# Reading a minibinder's interface with a prophage protein

The binder covers a largely helical surface on a prophage protein from Enterobacteriaceae, where leucines, valines, methionines and a tryptophan lie among polar and charged side chains.

Target sequence: MNPVSLCDAKCRVQQAQEMLSLWLEATTNDDRTANLLGGVLTMLDGIPDVMDAAEGELCVMDALTRSGGKA

Starting design, an 88-residue minibinder: MSEEEIARFHRRELREVAELKPKLAKALAEGKMNSPFRTVIQIINRAIDVLQLIEDNAPSPDSEPARAARILMKILKEVAKNVAEMIN

A model of the two together, with the target as the first chain:
């Protein structure tokens, strides 16, 4: 298991959210694009938190695997 | 696509995601490993579909909306790929 990989994916979602927010802020004369960007932000809302929760579970499982060893 | 068709597509995608988010919360609470990842992928794919709509309806392939949409789609596709690798 590789929780670092999931952490990278979370960071990518957060980067996308920041880029979308900046793009929405810069969108002034295109109501259609602004509405679609807001929708994408809504869809992604909370996804980094879910990935954090899942990462925590992977870390616990990895620690249990190490602790249990290969006896 | 007409403005009305675009709006209808967008509302449908938002509704689909709104239905997926409770399923995601439930899967996390039950401690399932693969179900939360599958649901995250589904939501990301819906976001990609809306970004594709922006690109498809941009003034040109070289316009800023099209270029920005492609960058964001690439990022989200990489996220979906990475999450899919967590599934057995």
């Amino acid at each position: 298991m590789n929780p670092v990989s999931l952490c990278d994916a979370k960071c990518r979602v957060q980067q996308a959210q920041e880029m979308l927010s900046l793009w929405l802020e810069a969108t002034t004369n295109d109501d259609r694009t602004a509405n679609l960007l807001g929708g994408v932000l809504t869809m992604l809302d909370g996804i980094p938190d879910v990935m954090d929760a899942a990462e925590g579970e992977l870390c616990v499982m990895d620690a249990l695997t190490r602790s249990g060893g290969k006896a | 696509m007409s403005e009305e068709e675009i709006a209808r597509f967008h509302r449908r995608e938002l509704r689909e995601v709104a239905e997926l988010k409770p399923k995601l919360a439930k899967a996390l609470a039950e401690g399932k490993m693969n179900s939360p990842f599958r649901t995250v992928i589904q939501i990301i794919n819906r976001a990609i579909d809306v970004l594709q709509l922006i690109e498809d309806n941009a003034p040109s392939p070289d316009s800023e909306p099209a270029r920005a949409a492609r960058i964001l789609m690439k990022i989200l596709k990489e996220v979906a790929k990475n999450v899919a690798e967590m599934i057995n």

Binder helix 1 follows the target from Arg32 to Val50. Helix 2 covers much of the same stretch and reaches target Leu6 and Leu58, while helix 3 lies mainly along target Ser5 to Trp23.

Every structure and every verdict on binding here comes from prediction, not measurement. Each trial modifies the reference, the best design so far, and is compared with it.

## Trial 1: G31L

With G31L, predicted binding is unchanged. Binder Gly31 sits in a loop without a lasting target contact, and leucine only grazes target Glu57. The binder also shifts, gaining packing on helix 2 and losing some on helix 1, changes that may offset each other. The starting design remains the reference.

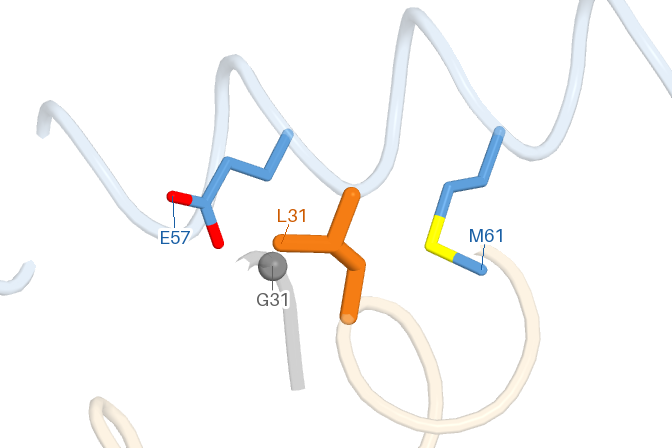
G31L near target Glu57 and Met61, with the old side chain gray, the new one orange and target residues blue. Throughout, dashed lines are the polar contacts of just the one model drawn; the discussion ignores those that don't recur across predictions.

## Trial 2: L14K

L14K is predicted to impair binding and is dropped. On binder helix 1, Leu14 rests against target Gly39, Thr42 and Met43, whereas lysine keeps only Gly39. A flexible, charged side chain probably covers this mostly nonpolar patch less well.

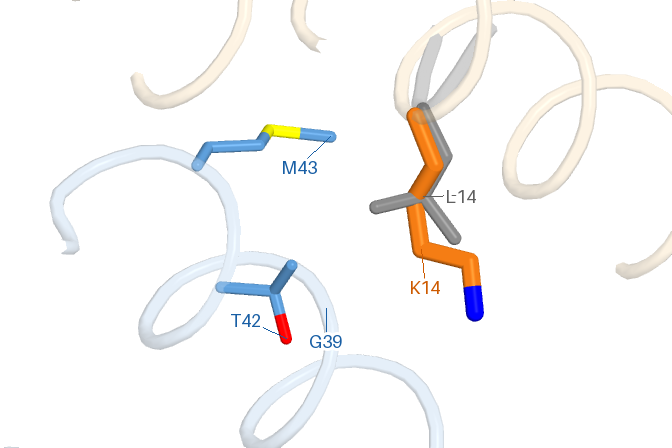
L14K beside target Gly39, Thr42 and Met43.

## Trial 3: F37I, L53A and I75R

Together, F37I, L53A and I75R are computed to be strongly unfavorable, and none is kept. In the reference, binder Phe37 meets target Leu6 and Ala54, binder Leu53 meets target Leu36, and binder Ile75 meets target Arg12 and Met19. The variant cannot be placed reliably, so its contacts are unknown. Smaller side chains on helix 2 and a positive charge near target Arg12 are both plausible causes.

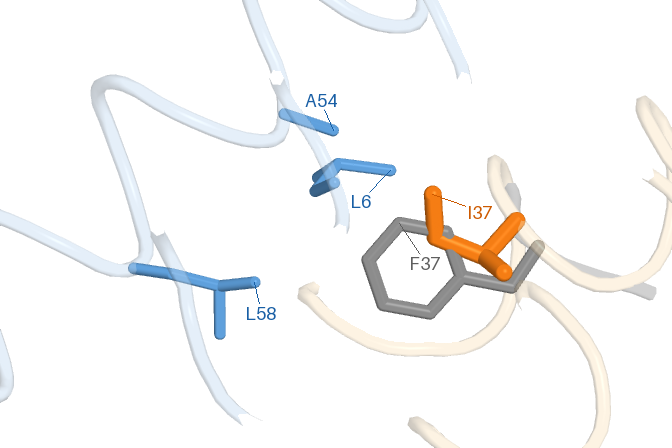
F37I with target Leu6, Ala54 and Leu58.

## Trial 4: E3R

The E3R variant underperforms in silico and is set aside. Binder Glu3, early in helix 1, forms a salt bridge with target Arg32. Arginine finds no stable partner, probably because like charges repel. Binder Leu53 also loses contact with target Leu36.

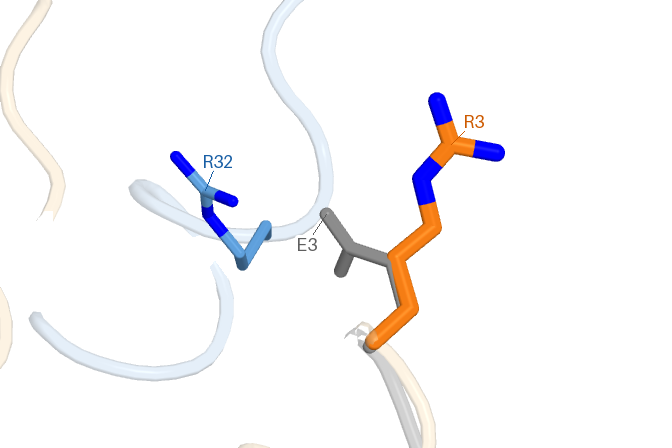
E3R and target Arg32.

## Trial 5: A68N

A68N is predicted to improve binding and enters the reference. Both alanine and asparagine at this helix 3 position lie against target Trp23. Farther away, binder Leu28 gains target Ala53 and Ala54, and binder Phe37 gains target Leu58. The larger side chain may subtly reseat the binder, although the local contact alone does not explain the result.

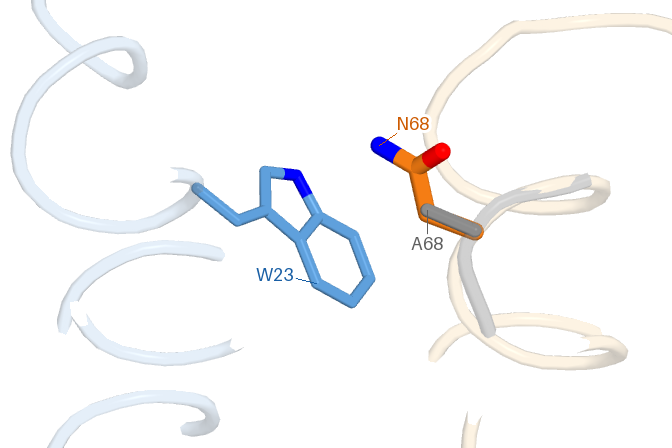
A68N next to target Trp23.

## Trial 6: E3D, E13K and V79A

The combination of E3D, E13K and V79A is computed to be favorable, and all three are carried forward. Binder Glu3 only brushes target Arg32 in the current reference, while the shorter aspartate makes a salt bridge. Binder position 13 stays at the margin of target Met43. On helix 3, Ala79 retains target Ala9 and Arg12 but gives up Val13.

Elsewhere, binder helix 3 gains packing and helix 2 loses some. The salt bridge may help, but no substitution can be credited alone.

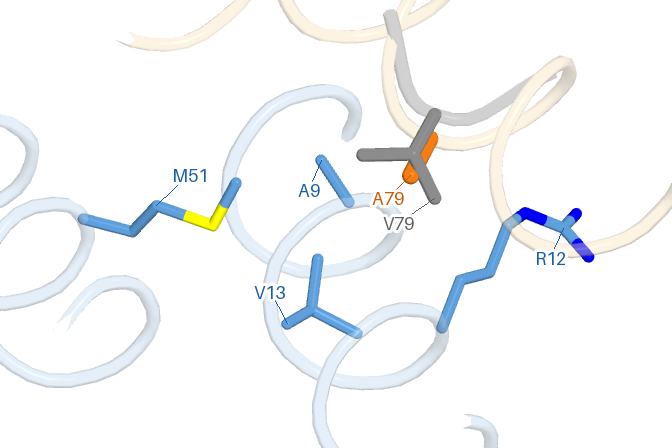
V79A with target Ala9, Arg12 and Val13.

## Trial 7: H10V

Predicted binding is reduced by H10V, so histidine stays. On binder helix 1, His10 spans target Asn35 and Leu36. Valine reaches only Leu36, and binder Ile6 loses its own contact with that leucine. The short, branched side chain seems to lack the necessary reach.

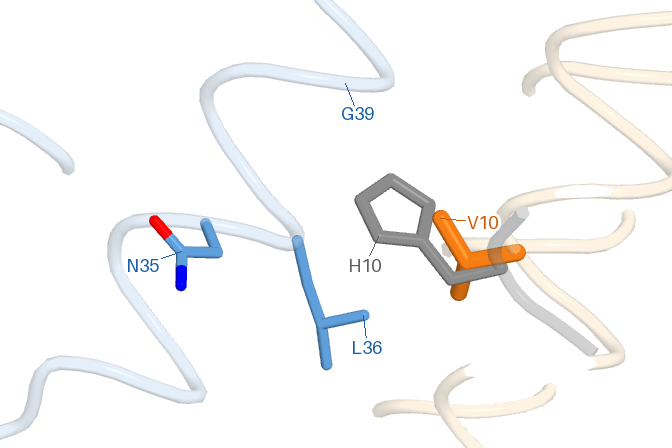
H10V beside target Asn35, Leu36 and Gly39.

## Trial 8: K21E

K21E is predicted to be damaging and is discarded. From binder helix 1, Lys21 hydrogen-bonds to the backbone of target Thr42, Met43 and Asp45, where a helix gives way to a loop. Glutamate cannot donate such bonds to carbonyl oxygens and makes no persistent contact, which likely explains the loss. Binder Leu14 also parts from target Thr42.

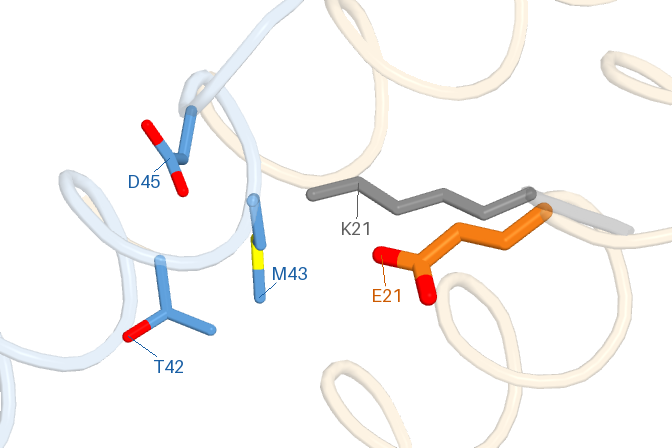
K21E with target Thr42, Met43 and Asp45.

## Trial 9: H10F

H10F is predicted to be tolerated, without a gain, and the reference stands. Phenylalanine preserves the contacts with target Asn35 and Leu36 and adds Gly39. Elsewhere, binder Met33 picks up target Met61 while binder Leu14 loses target Thr42. Set beside valine, this suggests that reach matters more here than histidine's polarity.

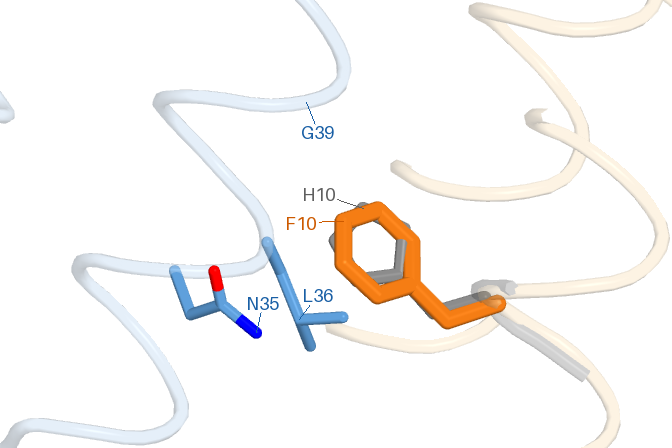
H10F near target Asn35, Leu36 and Gly39.

## Trial 10: E78D

E78D leaves predicted binding essentially unchanged and is not adopted. Glu78 on binder helix 3 leans against target Arg12, and aspartate adds a salt bridge to that packing. The cost of drawing charged groups away from water may cancel the attraction.

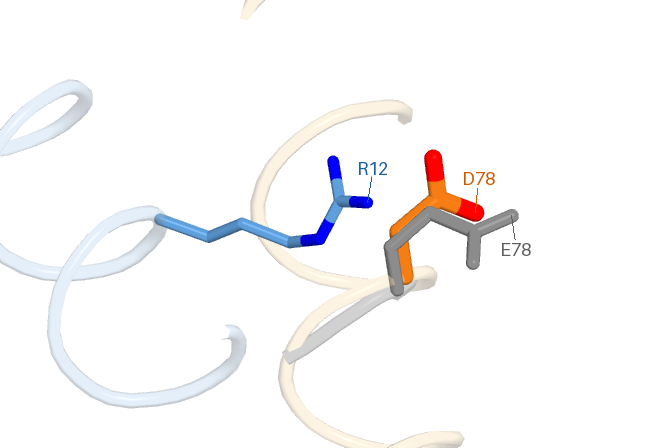
E78D alongside target Arg12.

## Trial 11: K21A

K21A is predicted to impair binding severely, so lysine is retained. Alanine loses the hydrogen bonds to the backbone of target Thr42, Met43 and Asp45 and offers nothing in their place. Both replacements of binder Lys21 thus point to its amino group as an anchor. The contacts do not explain why alanine fares worse than glutamate.

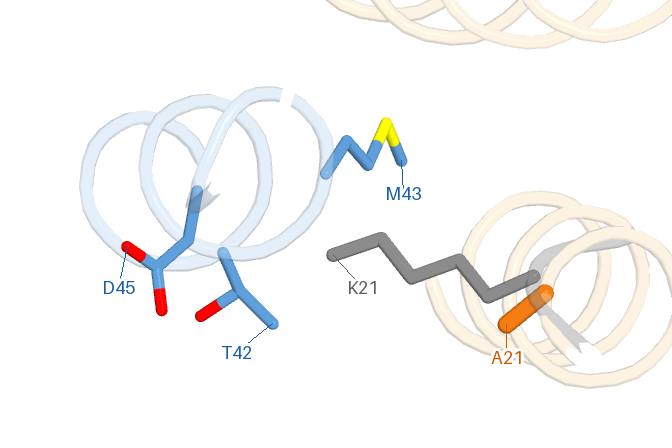
K21A beside target Thr42, Met43 and Asp45.

## Trial 12: F37W, N68F and N82T

The variant carrying F37W, N68F and N82T underperforms in silico and goes no further. Binder Trp37 keeps phenylalanine's partners and adds target Met51 and Glu55. Binder Phe68 still meets target Trp23, and binder Thr82 still meets target Ser5 and Ala9.

However, binder Glu85 loses its hydrogen bond to target Ser5, and binder Leu28 and Met86 lose some packing. The added bulk may disturb the wider fit, though the individual effects cannot be separated.

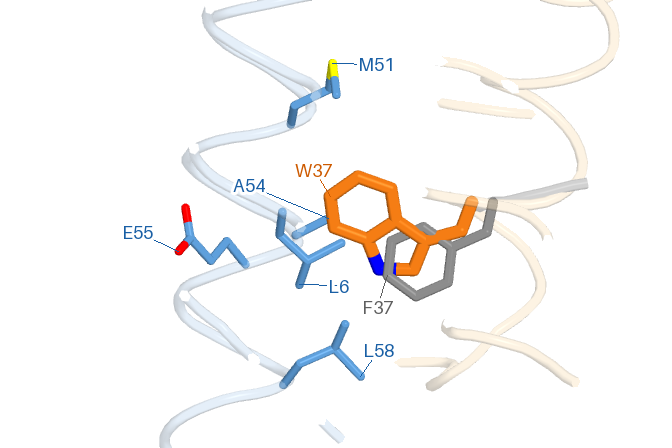
F37W among target Leu6, Met51, Ala54, Glu55 and Leu58.

## Trial 13: P36V

P36V is predicted to be advantageous, giving a new reference. Pro36 in binder helix 2 has no regular target partner, and valine only skims target Val50 and Ala54. Nearby, binder Met33 gains packing against target Ala54 and Glu57. Proline constrains the backbone and lacks an amide hydrogen, so replacing it may let this helix settle closer to the target.

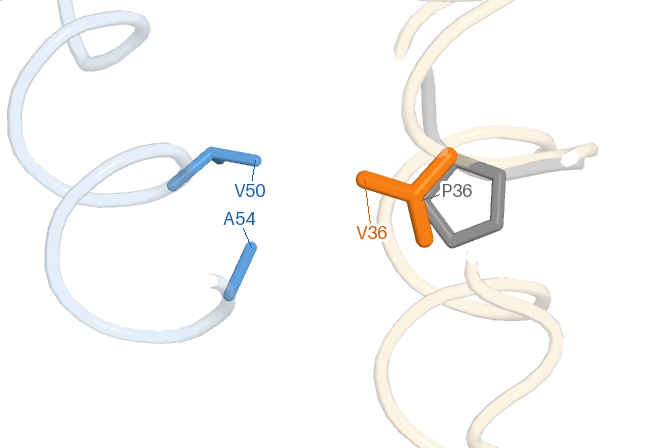
P36V near target Val50 and Ala54.

## Trial 14: H10L, N68L and M86E

As a set, H10L, N68L and M86E are computed to be neutral, and the reference holds. Each keeps its target partners: Asn35 and Leu36 for binder Leu10, Trp23 for binder Leu68, and Asn2 and Leu6 for binder Glu86. Binder Asn82 loses target Ser5. These positions appear adaptable, although opposing effects could be hidden.

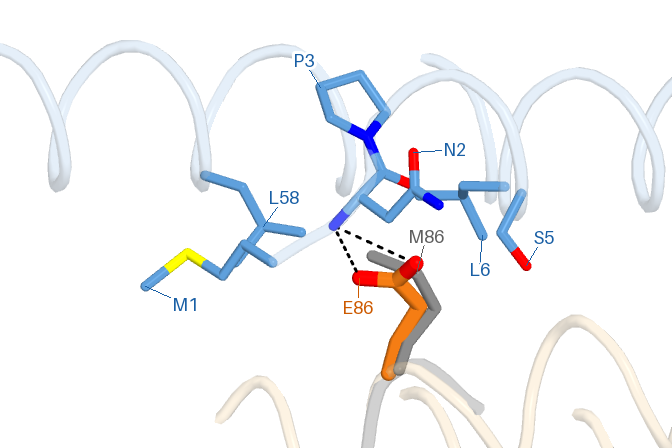
M86E with target Asn2, Ser5, Leu6 and neighboring residues.

## Trial 15: L14I, V36P and F37V

With L14I, V36P and F37V, predicted binding is sharply reduced, and all are rejected. Binder Ile14 has only glancing contact with target Gly39 and Met43, where leucine packs. Binder Val37 loses target Leu6 and Ala54 and scarcely reaches Leu58. Restoring proline reverses trial 13, and binder Met33 loses target Ala54. Poorer packing at several sites probably adds up.

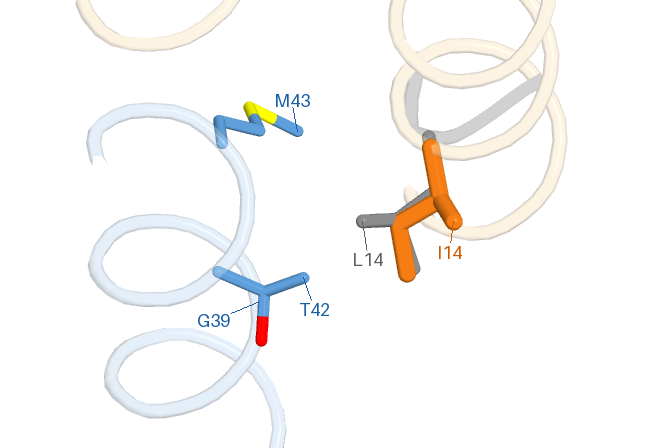
L14I next to target Gly39, Thr42 and Met43.

## Trial 16: K13Y, V17M and V50W

K13Y, V17M and V50W are jointly computed to be unfavorable and are not kept. Binder Tyr13 engages target Met43 more fully than lysine does, and binder Met17 preserves valine's contact with it. On helix 2, Trp50 retains target Leu36, Val40 and Met43 and adds a hydrogen bond to the Leu36 backbone.

Yet binder Ile6 and His10 lose target Leu36, and binder Leu14 loses target Gly39. The larger side chains may be crowding helix 1 away.

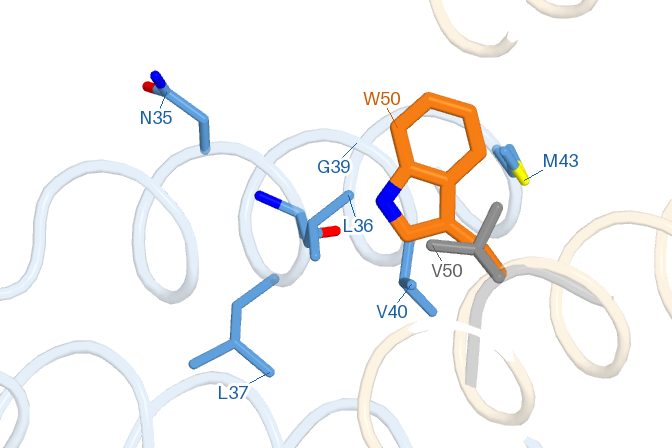
V50W amid target Leu36, Gly39, Val40 and Met43.

## The final design and what the target wants

The best design comes from trial 13 and carries E3D, E13K, P36V, A68N and V79A. It far outperforms the start in silico, and its interface is predicted with confidence.

Final sequence: MSDEEIARFHRRKLREVAELKPKLAKALAEGKMNSVFRTVIQIINRAIDVLQLIEDNAPSPDSEPARNARILMKILKEAAKNVAEMIN

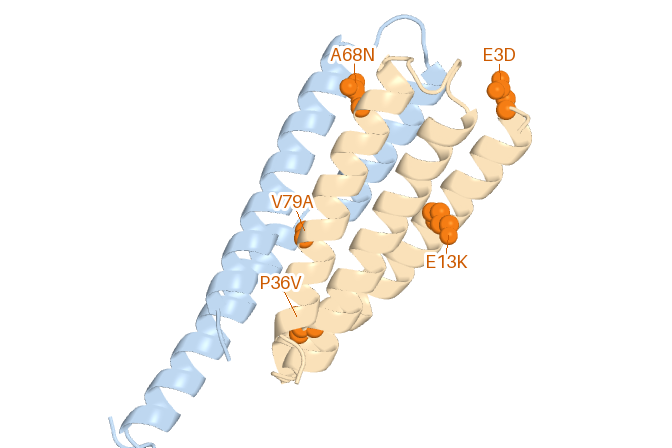
The final complex, with the target pale blue, the binder pale orange and side chains that differ from the start as orange spheres.

On binder helix 1, the predictions favor Lys21 as a hydrogen-bond donor to the target backbone and Leu14 against target Gly39 and Met43. They also favor an acidic residue at position 3 opposite target Arg32, and a side chain at position 10 long enough to span target Asn35 and Leu36.

On helix 2, they favor Phe37 against target Leu6, Ala54 and Leu58, and a compact Val50, although both positions are varied only in combinations. Valine is preferred to proline at position 36. On helix 3, asparagine is preferred to alanine at position 68 beside target Trp23, while binder Leu72, never varied, covers the adjoining nonpolar patch.

The predictions argue against removing binder Lys21, placing a positive charge at position 3 or 14, or shortening position 10 to valine. They also suggest caution with bulky substitutions that gain local contacts while others are lost across the interface.